The target was a PRC-barrel domain protein from Candidatus Thermoplasmatota, or possibly one domain of it, and the binder was a nanobody of 113 residues.

Target sequence: MAPEVMFLSELRGKTVLTEDGELLGKLDNVEIDTETGEIKHLLVVTEGEAEAAKKGFERDSKGRLKIPFKNMKAIKDVIMIEVGKKGFI

Starting nanobody: QVQLVESGGGLVQPGRSLRLSCAASGYTLSGKLTAWYRQAPGKQRELVASIGKKGNTGYADSVKGRFTISRDNGKNTVYLQMNSLKPEDTAVYYCNVVDDDYWGQGTQVTVSS

Backbone model:
């Protein structure tokens, strides 16, 4: 059984979209938990006009979006992110 | 036996327009995240435009204001209207259903004087 392997260099630069087709930007880096090795956040340099979706995420000190890894739905040619519904929309 | 068939590509002069179509059979495009990608020789495939489950759209910065993605649910077809074409837009254009990773075979767009 061959293991599946993905390098950070293969992830960097991928376009990050919401499942509604909104462009968030490009993946720059990931945050990992140094005790467990778990990926905690995707760090995205913002592009495009999806301001409402971008406001749903915190930013780091460099202004990159911090997207919890659990929001990631798929990694293909793009990274697809699930964004929760707002209560009033 | 899902099929995505792109059409509308061709050779055009800079500044002209083309409209690409992606017709689906065996699969319903309504409510799905669908995108157009392009790949120029020797380059990685890049996203050009996307249309989401609710009809929201996204565009790469390089095409914003020139390209428009749309979907006609009655015809089960997604379109890419490409205006003010530049030589840098030369590529094979692919239709992709992101949710289920279906791809068309691509249509060549060549912009050259």
């Amino acid at each position: 059984m061959a293991p599946e392997v993905m390098f950070l260099s293969e992830l960097r630069g991928k376009t990050v979209l919401t499942e509604d087709g909104e462009l968030l930007g490009k993946l720059d880096n990931v945050e990992i938990d140094t005790e467990t090795g778990e990926i905690k956040h995707l760090l995205v340099v913002t592009e495009g006009e999806a301001e409402a979706a971008k406001k749903g995420f915190e930013r780091d000190s460099k202004g990159r979006l911090k997207i919890p890894f659990k929001n990631m739905k798929a990694i293909k040619d793009v990274i697809m992110i699930e964004v929760g519904k707002k209560g009033f929309i | 036996q899902v099929q995505l068939v792109e059409s509308g590509g061709g050779l055009v002069q800079p500044g002209r327009s083309l409209r690409l179509s992606c017709a689906a059979s065996g699969y319903t495009l309504s409510g799905k995240l669908t995108a157009w990608y392009r790949q120029a020789p020797g380059k990685q495939r890049e996203l050009v435009a996307s249309i989401g489950k609710k009809g929201n759209t996204g565009y790469a910065d390089s095409v914003k204001g020139r390209f428009t993605i749309s979907r006609d649910n009655g015809k089960n077809t997604v379109y890419l209207q490409m205006n003010s074409l530049k030589p840098e837009d030369t590529a094979v254009y692919y239709c992709n259903v992101v949710d289920d990773d279906y791809w068309g075979q691509g249509t060549q767009v060549t912009v050259s004087s």

We number each chain sequentially, without an antibody scheme. All the structures were models, so take every effect on binding as a prediction rather than a measurement.

The site combined strands and loops. The target's acidic loop around Glu19, Asp20 and Gly21 met the nanobody's CDR2, while its Lys76, Asp77 and Val78 met CDR3 and the framework. Nearby, the target's Leu17 and Met80 offered hydrophobic surface. Each mutant was made from the best design so far, which we call the reference.

## Mutant 1: position 58

With Gly58Phe, the nanobody was predicted to underperform the reference. This CDR2 glycine had made a backbone-to-backbone hydrogen bond with the target's Gly21. The mutant could not be placed reliably, perhaps because a ring crowded that close approach.

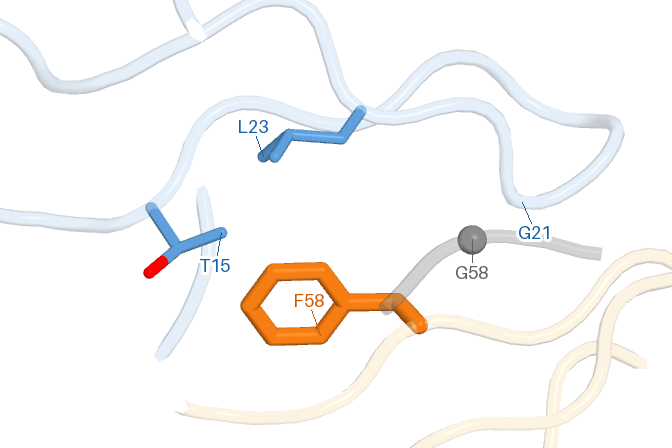
Gly58Phe is shown near the target's Thr15, Gly21 and Leu23, with the old side chain gray, the new one orange and target residues blue. Here and below, any dashes link polar atoms that lie close in one sampled model; the description keeps to bonds found in a majority of the models.

## Mutant 2: position 52

Once Gly52His was made, the modelled interaction was undermined. Gly52, also in CDR2, had only grazed the target's Glu19, Asp20 and Gly21. Histidine gave no dependable pose, so a light contact apparently did not mean room for a ring.

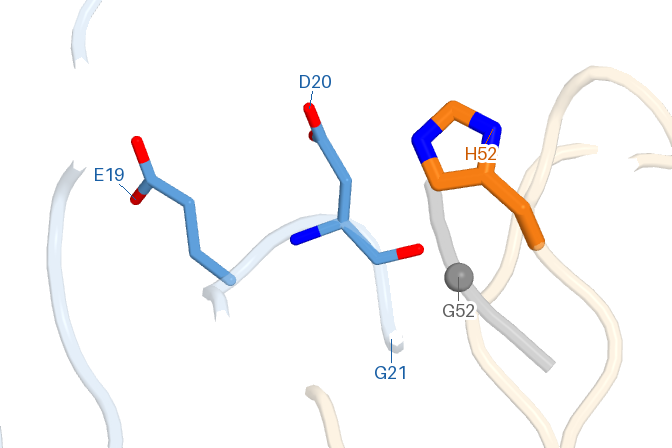
Gly52His is shown with the target's Glu19, Asp20 and Gly21.

## Mutant 3: positions 50, 53 and 98

The Ser50Leu/Lys53Asn/Val98Pro change decreased predicted affinity. In CDR2, Ser50 had hydrogen-bonded to the backbone of the target's Gly21, and Lys53 had formed a salt bridge with its Glu19. Val98 in CDR3 had brushed the target's Lys76, Val78 and Met80. The pose became uncertain, and we could not single out one mutation.

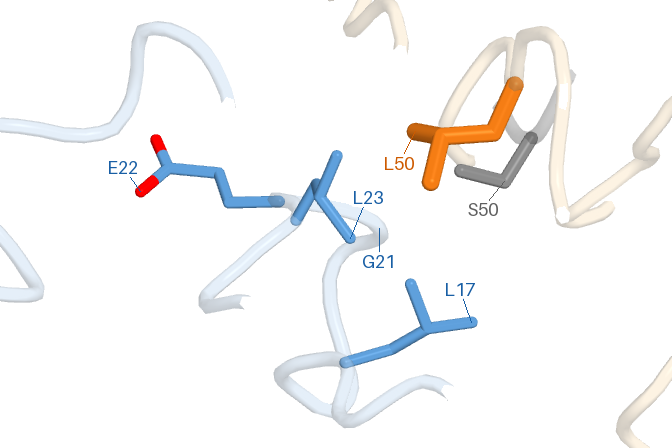
Ser50Leu is shown with the target's Leu17, Gly21, Glu22 and Leu23.

## Mutant 4: position 50

Ser50Leu alone also fell behind the reference in the predictions, again without a settled pose. Leucine removed the hydroxyl and added bulk against the target's Gly21, and either could have mattered.

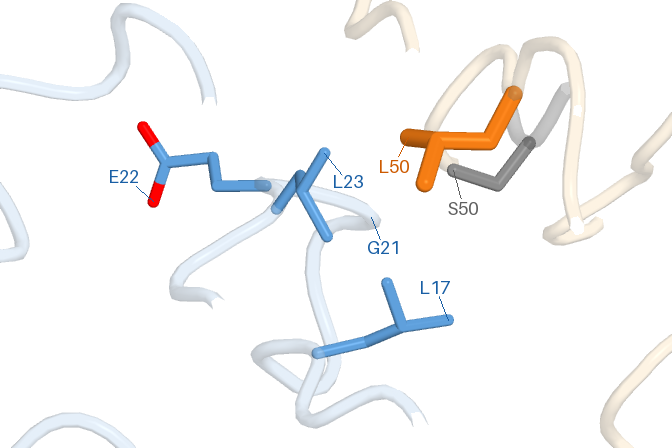
The single Ser50Leu mutation is shown among the target's Leu17, Gly21, Glu22 and Leu23.

## Mutant 5: position 53

After Lys53Arg, the computed interaction was about as good as before. Arginine kept the salt bridge to the target's Glu19, and added packing and a backbone hydrogen bond with the same residue. Those extra contacts brought no clear benefit, and we kept lysine.

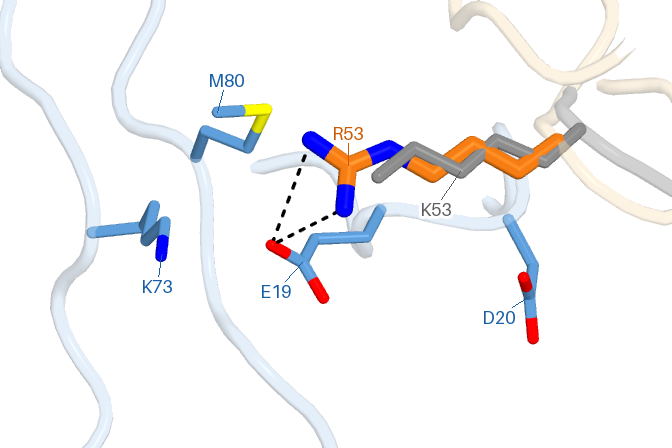
Lys53Arg is shown with the target's Glu19, Asp20, Lys73 and Met80.

## Mutant 6: position 50

Ser50Glu lowered the expected affinity. The hydrogen bond to the target's Gly21 gave way to an unresolved pose. Glutamate is polar, but it was probably too long here, and its charge may have sat poorly beside an acidic loop.

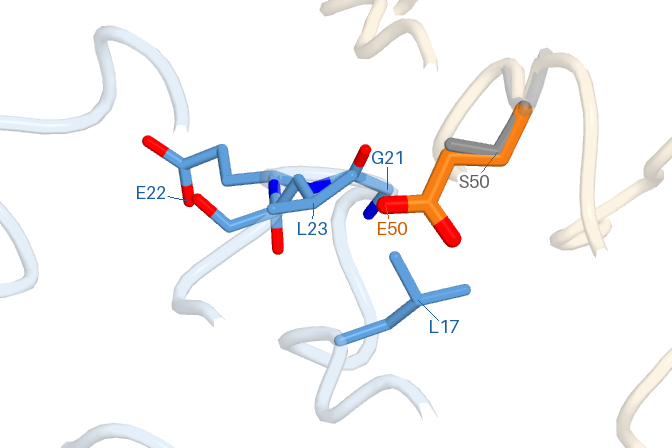
Ser50Glu is laid onto the earlier design's pose, beside the target's Leu17, Gly21, Glu22 and Leu23.

## Mutant 7: positions 58, 59 and 100

Gly58Asp/Tyr59Arg/Asp100Ser was predicted to outperform the reference, and replaced it. Position 58 traded its bond with the target's Gly21 for contact with Glu22 and Leu23, including a hydrogen bond to the Leu23 backbone. Next door, Tyr59 had only skimmed that leucine, whereas arginine formed a salt bridge with the target's Glu49.

In CDR3, position 100 lost a faint contact with the target's Lys76, and Asp99 came to rest on the target's Met80. The CDR2 contacts offered a plausible explanation, but the credit belonged to the set.

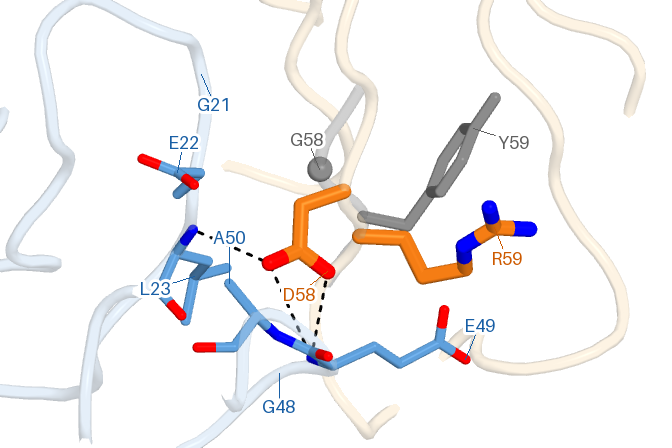
Gly58Asp and Tyr59Arg are shown with the target's Gly21 to Leu23 and Gly48 to Ala50.

## Mutant 8: position 58

Once Asp58Asn was made, the modelled interaction weakened. Asparagine still lay against the target's Leu23, but lost the backbone hydrogen bond and the contact with Glu22. The nanobody's Ser50 also lost its bond to the target's Gly21, and new packing by Tyr37 and Lys54 did not compensate. With size nearly unchanged, this suggested that the carboxylate mattered, perhaps as a stronger hydrogen-bond acceptor.

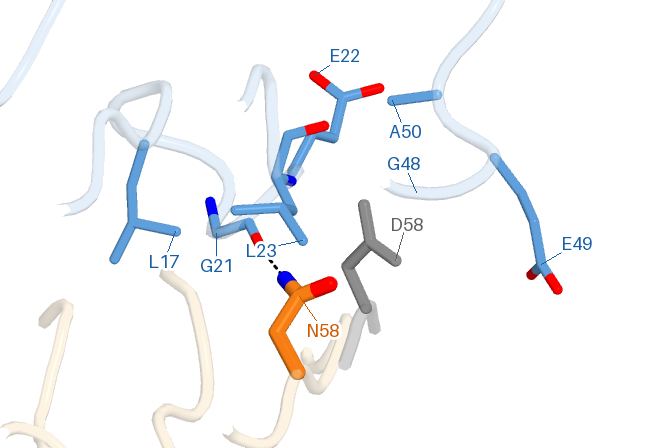
Asp58Asn is shown with the target's Leu17, Gly21 to Leu23 and Gly48 to Ala50.

## Mutant 9: positions 33, 51 and 58

The Leu33Asn/Ile51Glu/Asp58Tyr change sharply decreased predicted affinity. Leu33 in CDR1 had rested on the target's Glu19 and Met80, Ile51 in CDR2 had grazed its Gly21, and Asp58 had held its Leu23 backbone. No reliable pose remained. Two hydrophobic side chains and the carboxylate went together, so the blame could not be divided.

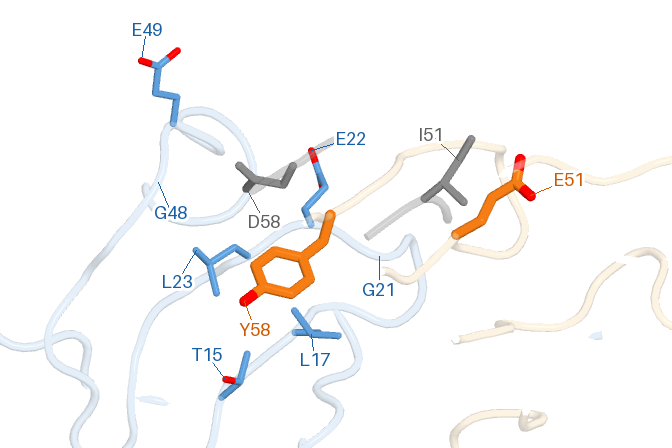
Asp58Tyr and Ile51Glu are shown near the target's Thr15, Leu17, Gly21 to Leu23, Gly48 and Glu49.

## Mutant 10: position 33

Leu33Arg ranked far below the reference in the predictions and could not be placed with confidence. The target's Glu19 might have offered a charge partner, but leucine had also covered its Met80, a surface that probably suited a compact hydrophobic group better.

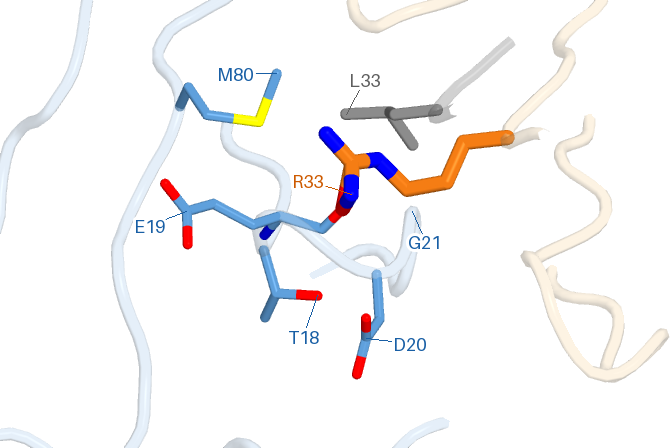
Leu33Arg is shown with the target's Thr18 to Gly21 and Met80.

## Mutant 11: position 50

With Ser50Lys, the computed interaction was badly undermined, and the pose was left in doubt. Serine had both touched and hydrogen-bonded to the target's Gly21. Hydrophobic, negative and positive replacements had now all done worse, pointing to their shared bulk or the missing hydroxyl.

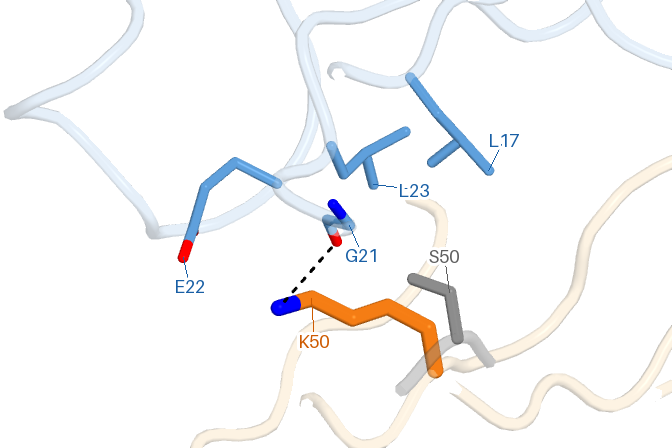
Ser50Lys is shown with the target's Leu17, Gly21, Glu22 and Leu23.

## Mutant 12: position 52

Gly52Tyr reduced the expected affinity. Where glycine had hardly met the loop, tyrosine leaned on the target's Asp20. The nanobody's Leu33, Leu47 and Asp58 picked up contacts, but Leu47 left the target's Val78, and salt bridges from Arg45 to the target's Asp77 and from Lys53 to its Glu19 disappeared. The ring seemed to fit only by shifting the interface.

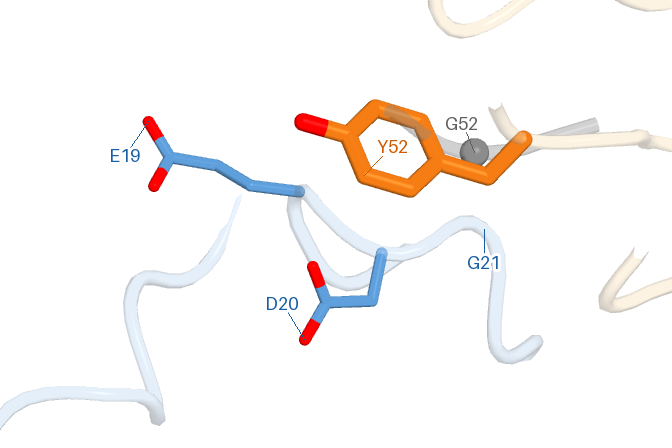
Gly52Tyr is shown with the target's Glu19, Asp20 and Gly21.

## Mutant 13: position 33

Leu33Tyr was predicted to underperform the reference by a wide margin. In place of leucine's packing on the target's Glu19 and Met80, we had no trustworthy pose. A large ring with a polar tip may have been hard to accommodate there.

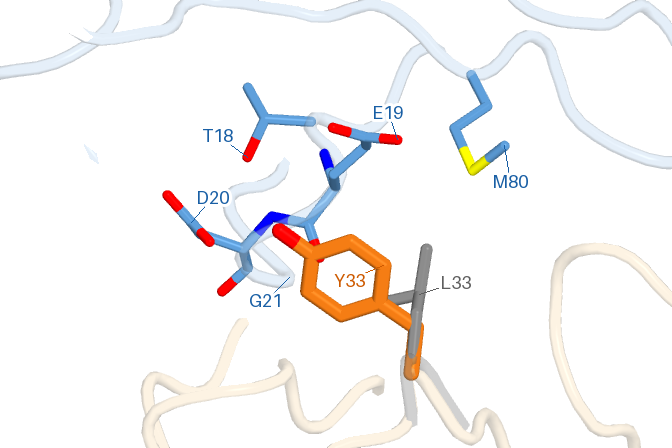
Leu33Tyr is laid onto the earlier design's pose, beside the target's Thr18 to Gly21 and Met80.

## Mutant 14: position 52

Once Gly52Lys was made, the modelled interaction suffered, and the pose was uncertain. Glycine had lain beside the target's Glu19 and Asp20, but opposite charge was evidently not enough. Lysine may have been too long for that position.

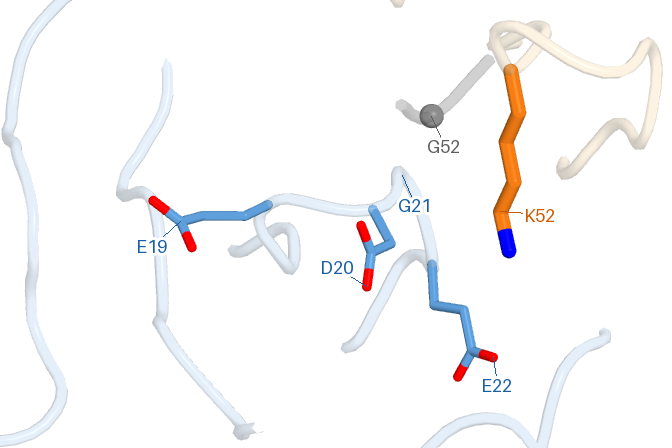
Gly52Lys is shown with the target's Glu19 to Glu22.

## Mutant 15: position 33

The Leu33Phe change decreased predicted affinity. The ring kept the target's Met80 and reached its Leu17 and Gly21, while leaving Glu19. The nanobody's Asp99 exchanged contact with the target's Met80 for a backbone hydrogen bond to Lys76, Leu47 lost the target's Val78, and Lys53 lost its salt bridge. The penalty was smaller than with arginine or tyrosine, consistent with a hydrophobic spot best fitted by leucine.

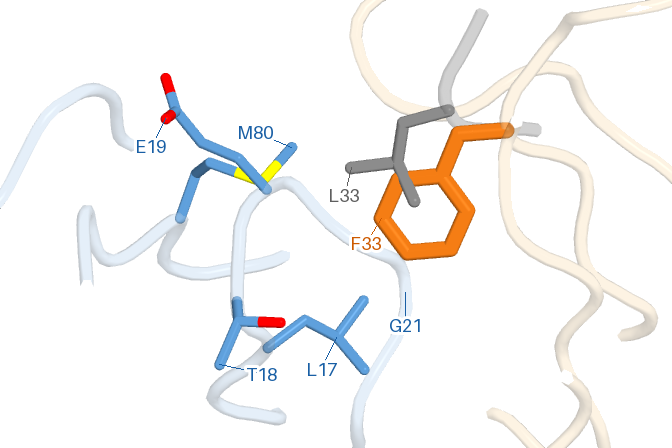
Leu33Phe is shown with the target's Leu17, Thr18, Glu19, Gly21 and Met80.

## Mutant 16: position 52

Gly52Asn came out ahead in the predictions and became the reference. Glycine's glancing contact became a hydrogen bond to the backbone of the target's Asp20. The nanobody's Leu33, Leu47 and Asp58 gained the target's Gly21, Thr15 and Gly48, respectively, while Leu33 and Asp99 left its Met80 and the Lys53 salt bridge went.

Tyrosine had produced the same gains and still done worse. The likelier advantage was therefore a short side chain able to bond to the loop, something not seen with histidine, tyrosine or lysine.

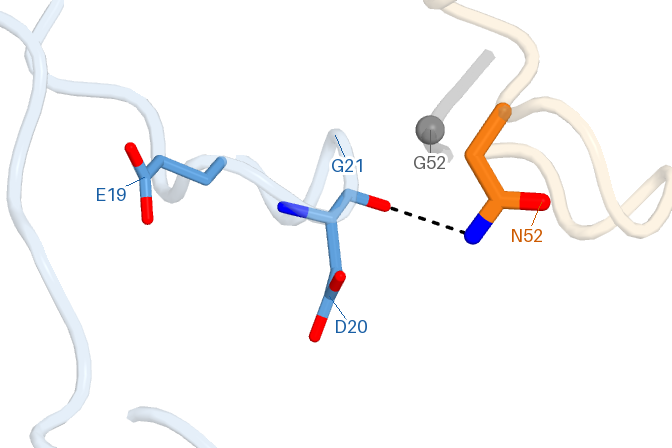
Gly52Asn is shown with the target's Glu19, Asp20 and Gly21.

## Mutant 17: position 98

After Val98Ile, the computed interaction was much weaker. Valine had by now settled against the target's Leu17, whereas isoleucine only brushed Leu17, Val78 and Met80. The nanobody's Tyr37 gained contact with the target's Val78. These modest shifts did not explain so large a loss.

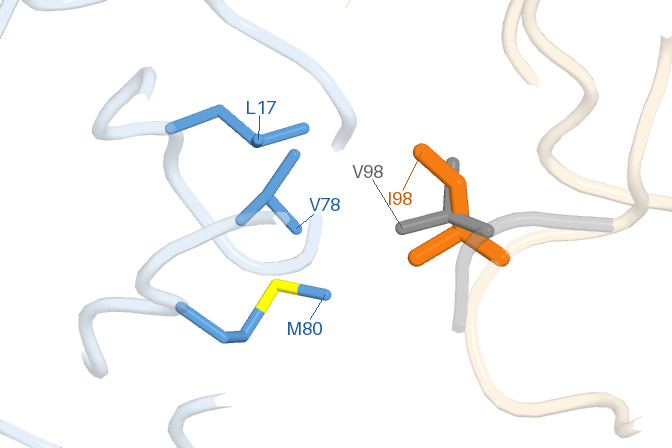
Val98Ile is shown with the target's Leu17, Val78 and Met80.

## Mutant 18: position 99

Asp99Met increased the expected affinity and was carried forward. This CDR3 aspartate had touched the target's Lys76 and made a backbone hydrogen bond with it, but sat near the like charge of its Asp77. Methionine spread across the target's Ala74, Lys76, Val78 and Met80. The nanobody's Tyr37 gained the target's Val78, while Val98 left its Leu17. Covering hydrophobic surface and removing repulsion probably outweighed the lost bond.

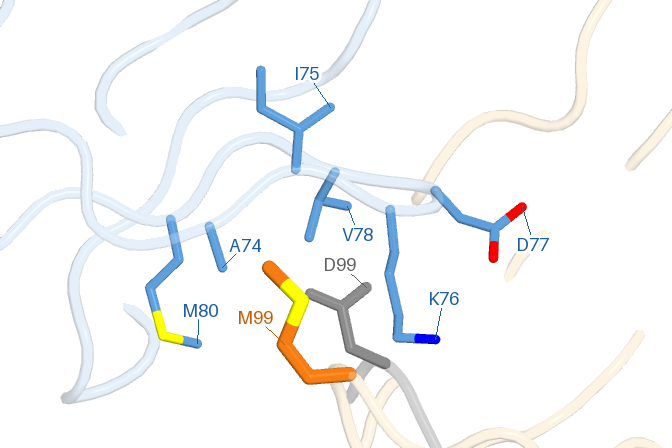
Asp99Met is shown with the target's Ala74 to Val78 and Met80.

## Mutant 19: positions 28, 34 and 50

Thr28Asp/Thr34Val/Ser50Ala was predicted to roughly match the reference, which we kept. Neither CDR1 position made lasting contact with the target, before or after. Alanine gave up serine's hydrogen bond and only grazed the target's Gly21 and Leu23. This suggested that small size mattered more than the hydroxyl, although the other mutations could have masked a cost.

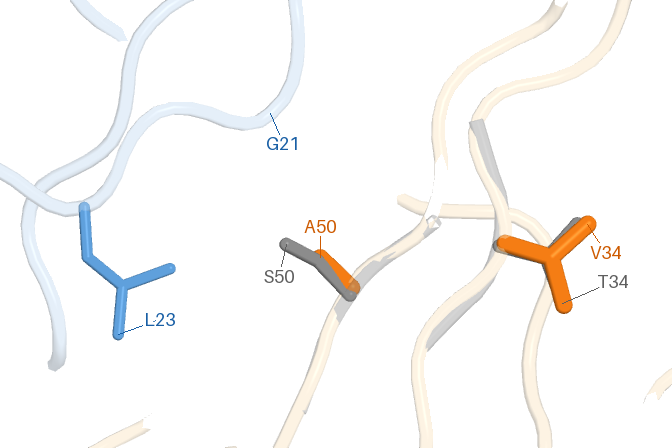
Ser50Ala and Thr34Val are shown with the target's Gly21 and Leu23.

## What the predictions favored

The best design was mutant 18, which carried Gly52Asn/Gly58Asp/Tyr59Arg/Asp99Met/Asp100Ser. It had a confidently modelled interface and was predicted to bind far better than the start.

Final nanobody: QVQLVESGGGLVQPGRSLRLSCAASGYTLSGKLTAWYRQAPGKQRELVASINKKGNTDRADSVKGRFTISRDNGKNTVYLQMNSLKPEDTAVYYCNVVMSDYWGQGTQVTVSS

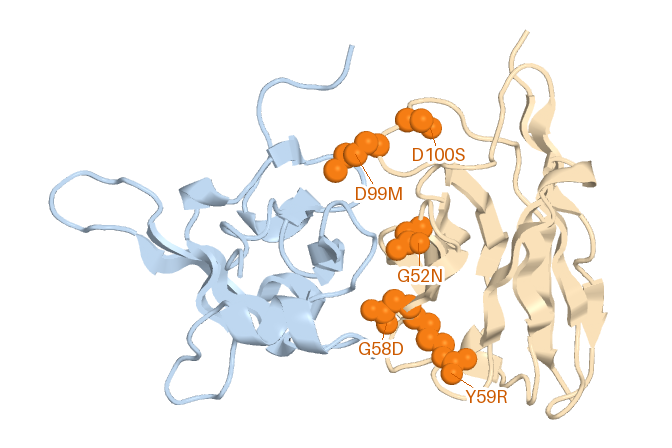
The final complex is shown with the target pale blue, the nanobody pale orange and the side chains that differ from the start as orange spheres.

Along the target's Asp20 to Leu23, the predictions favored short CDR2 side chains that could hydrogen-bond to backbone: Asn52 to Asp20, Ser50 to Gly21 and Asp58 to Leu23. Asp58 also bonded to the backbone of the target's Glu49 and Ala50, despite the nearby negative charge. Arg59 paired with that glutamate, although its contribution was never isolated.

On the hydrophobic surface, they favored a flexible, nonpolar Met99 over the target's Ala74, Val78 and Met80, with Leu33 and Val98 left unchanged. The framework supported this, with Leu47 on the target's Thr15, Leu23 and Val78, Tyr37 on its Val78 and Trp103 on its Asp77. The nanobody's Glu46 and Asp101 formed salt bridges with the target's Lys26 and Lys76, though none of these supporting positions was varied.

The predictions argued against bulk at nanobody position 50, long or aromatic side chains at 52, rings or asparagine in place of Asp58, rings or arginine at 33, and even one extra carbon at 98. Positive charge alone was not rewarded beside the target's Glu19 and Asp20. What this target appeared to want was a close fit, with short polar groups on its exposed backbone and nonpolar cover beside it.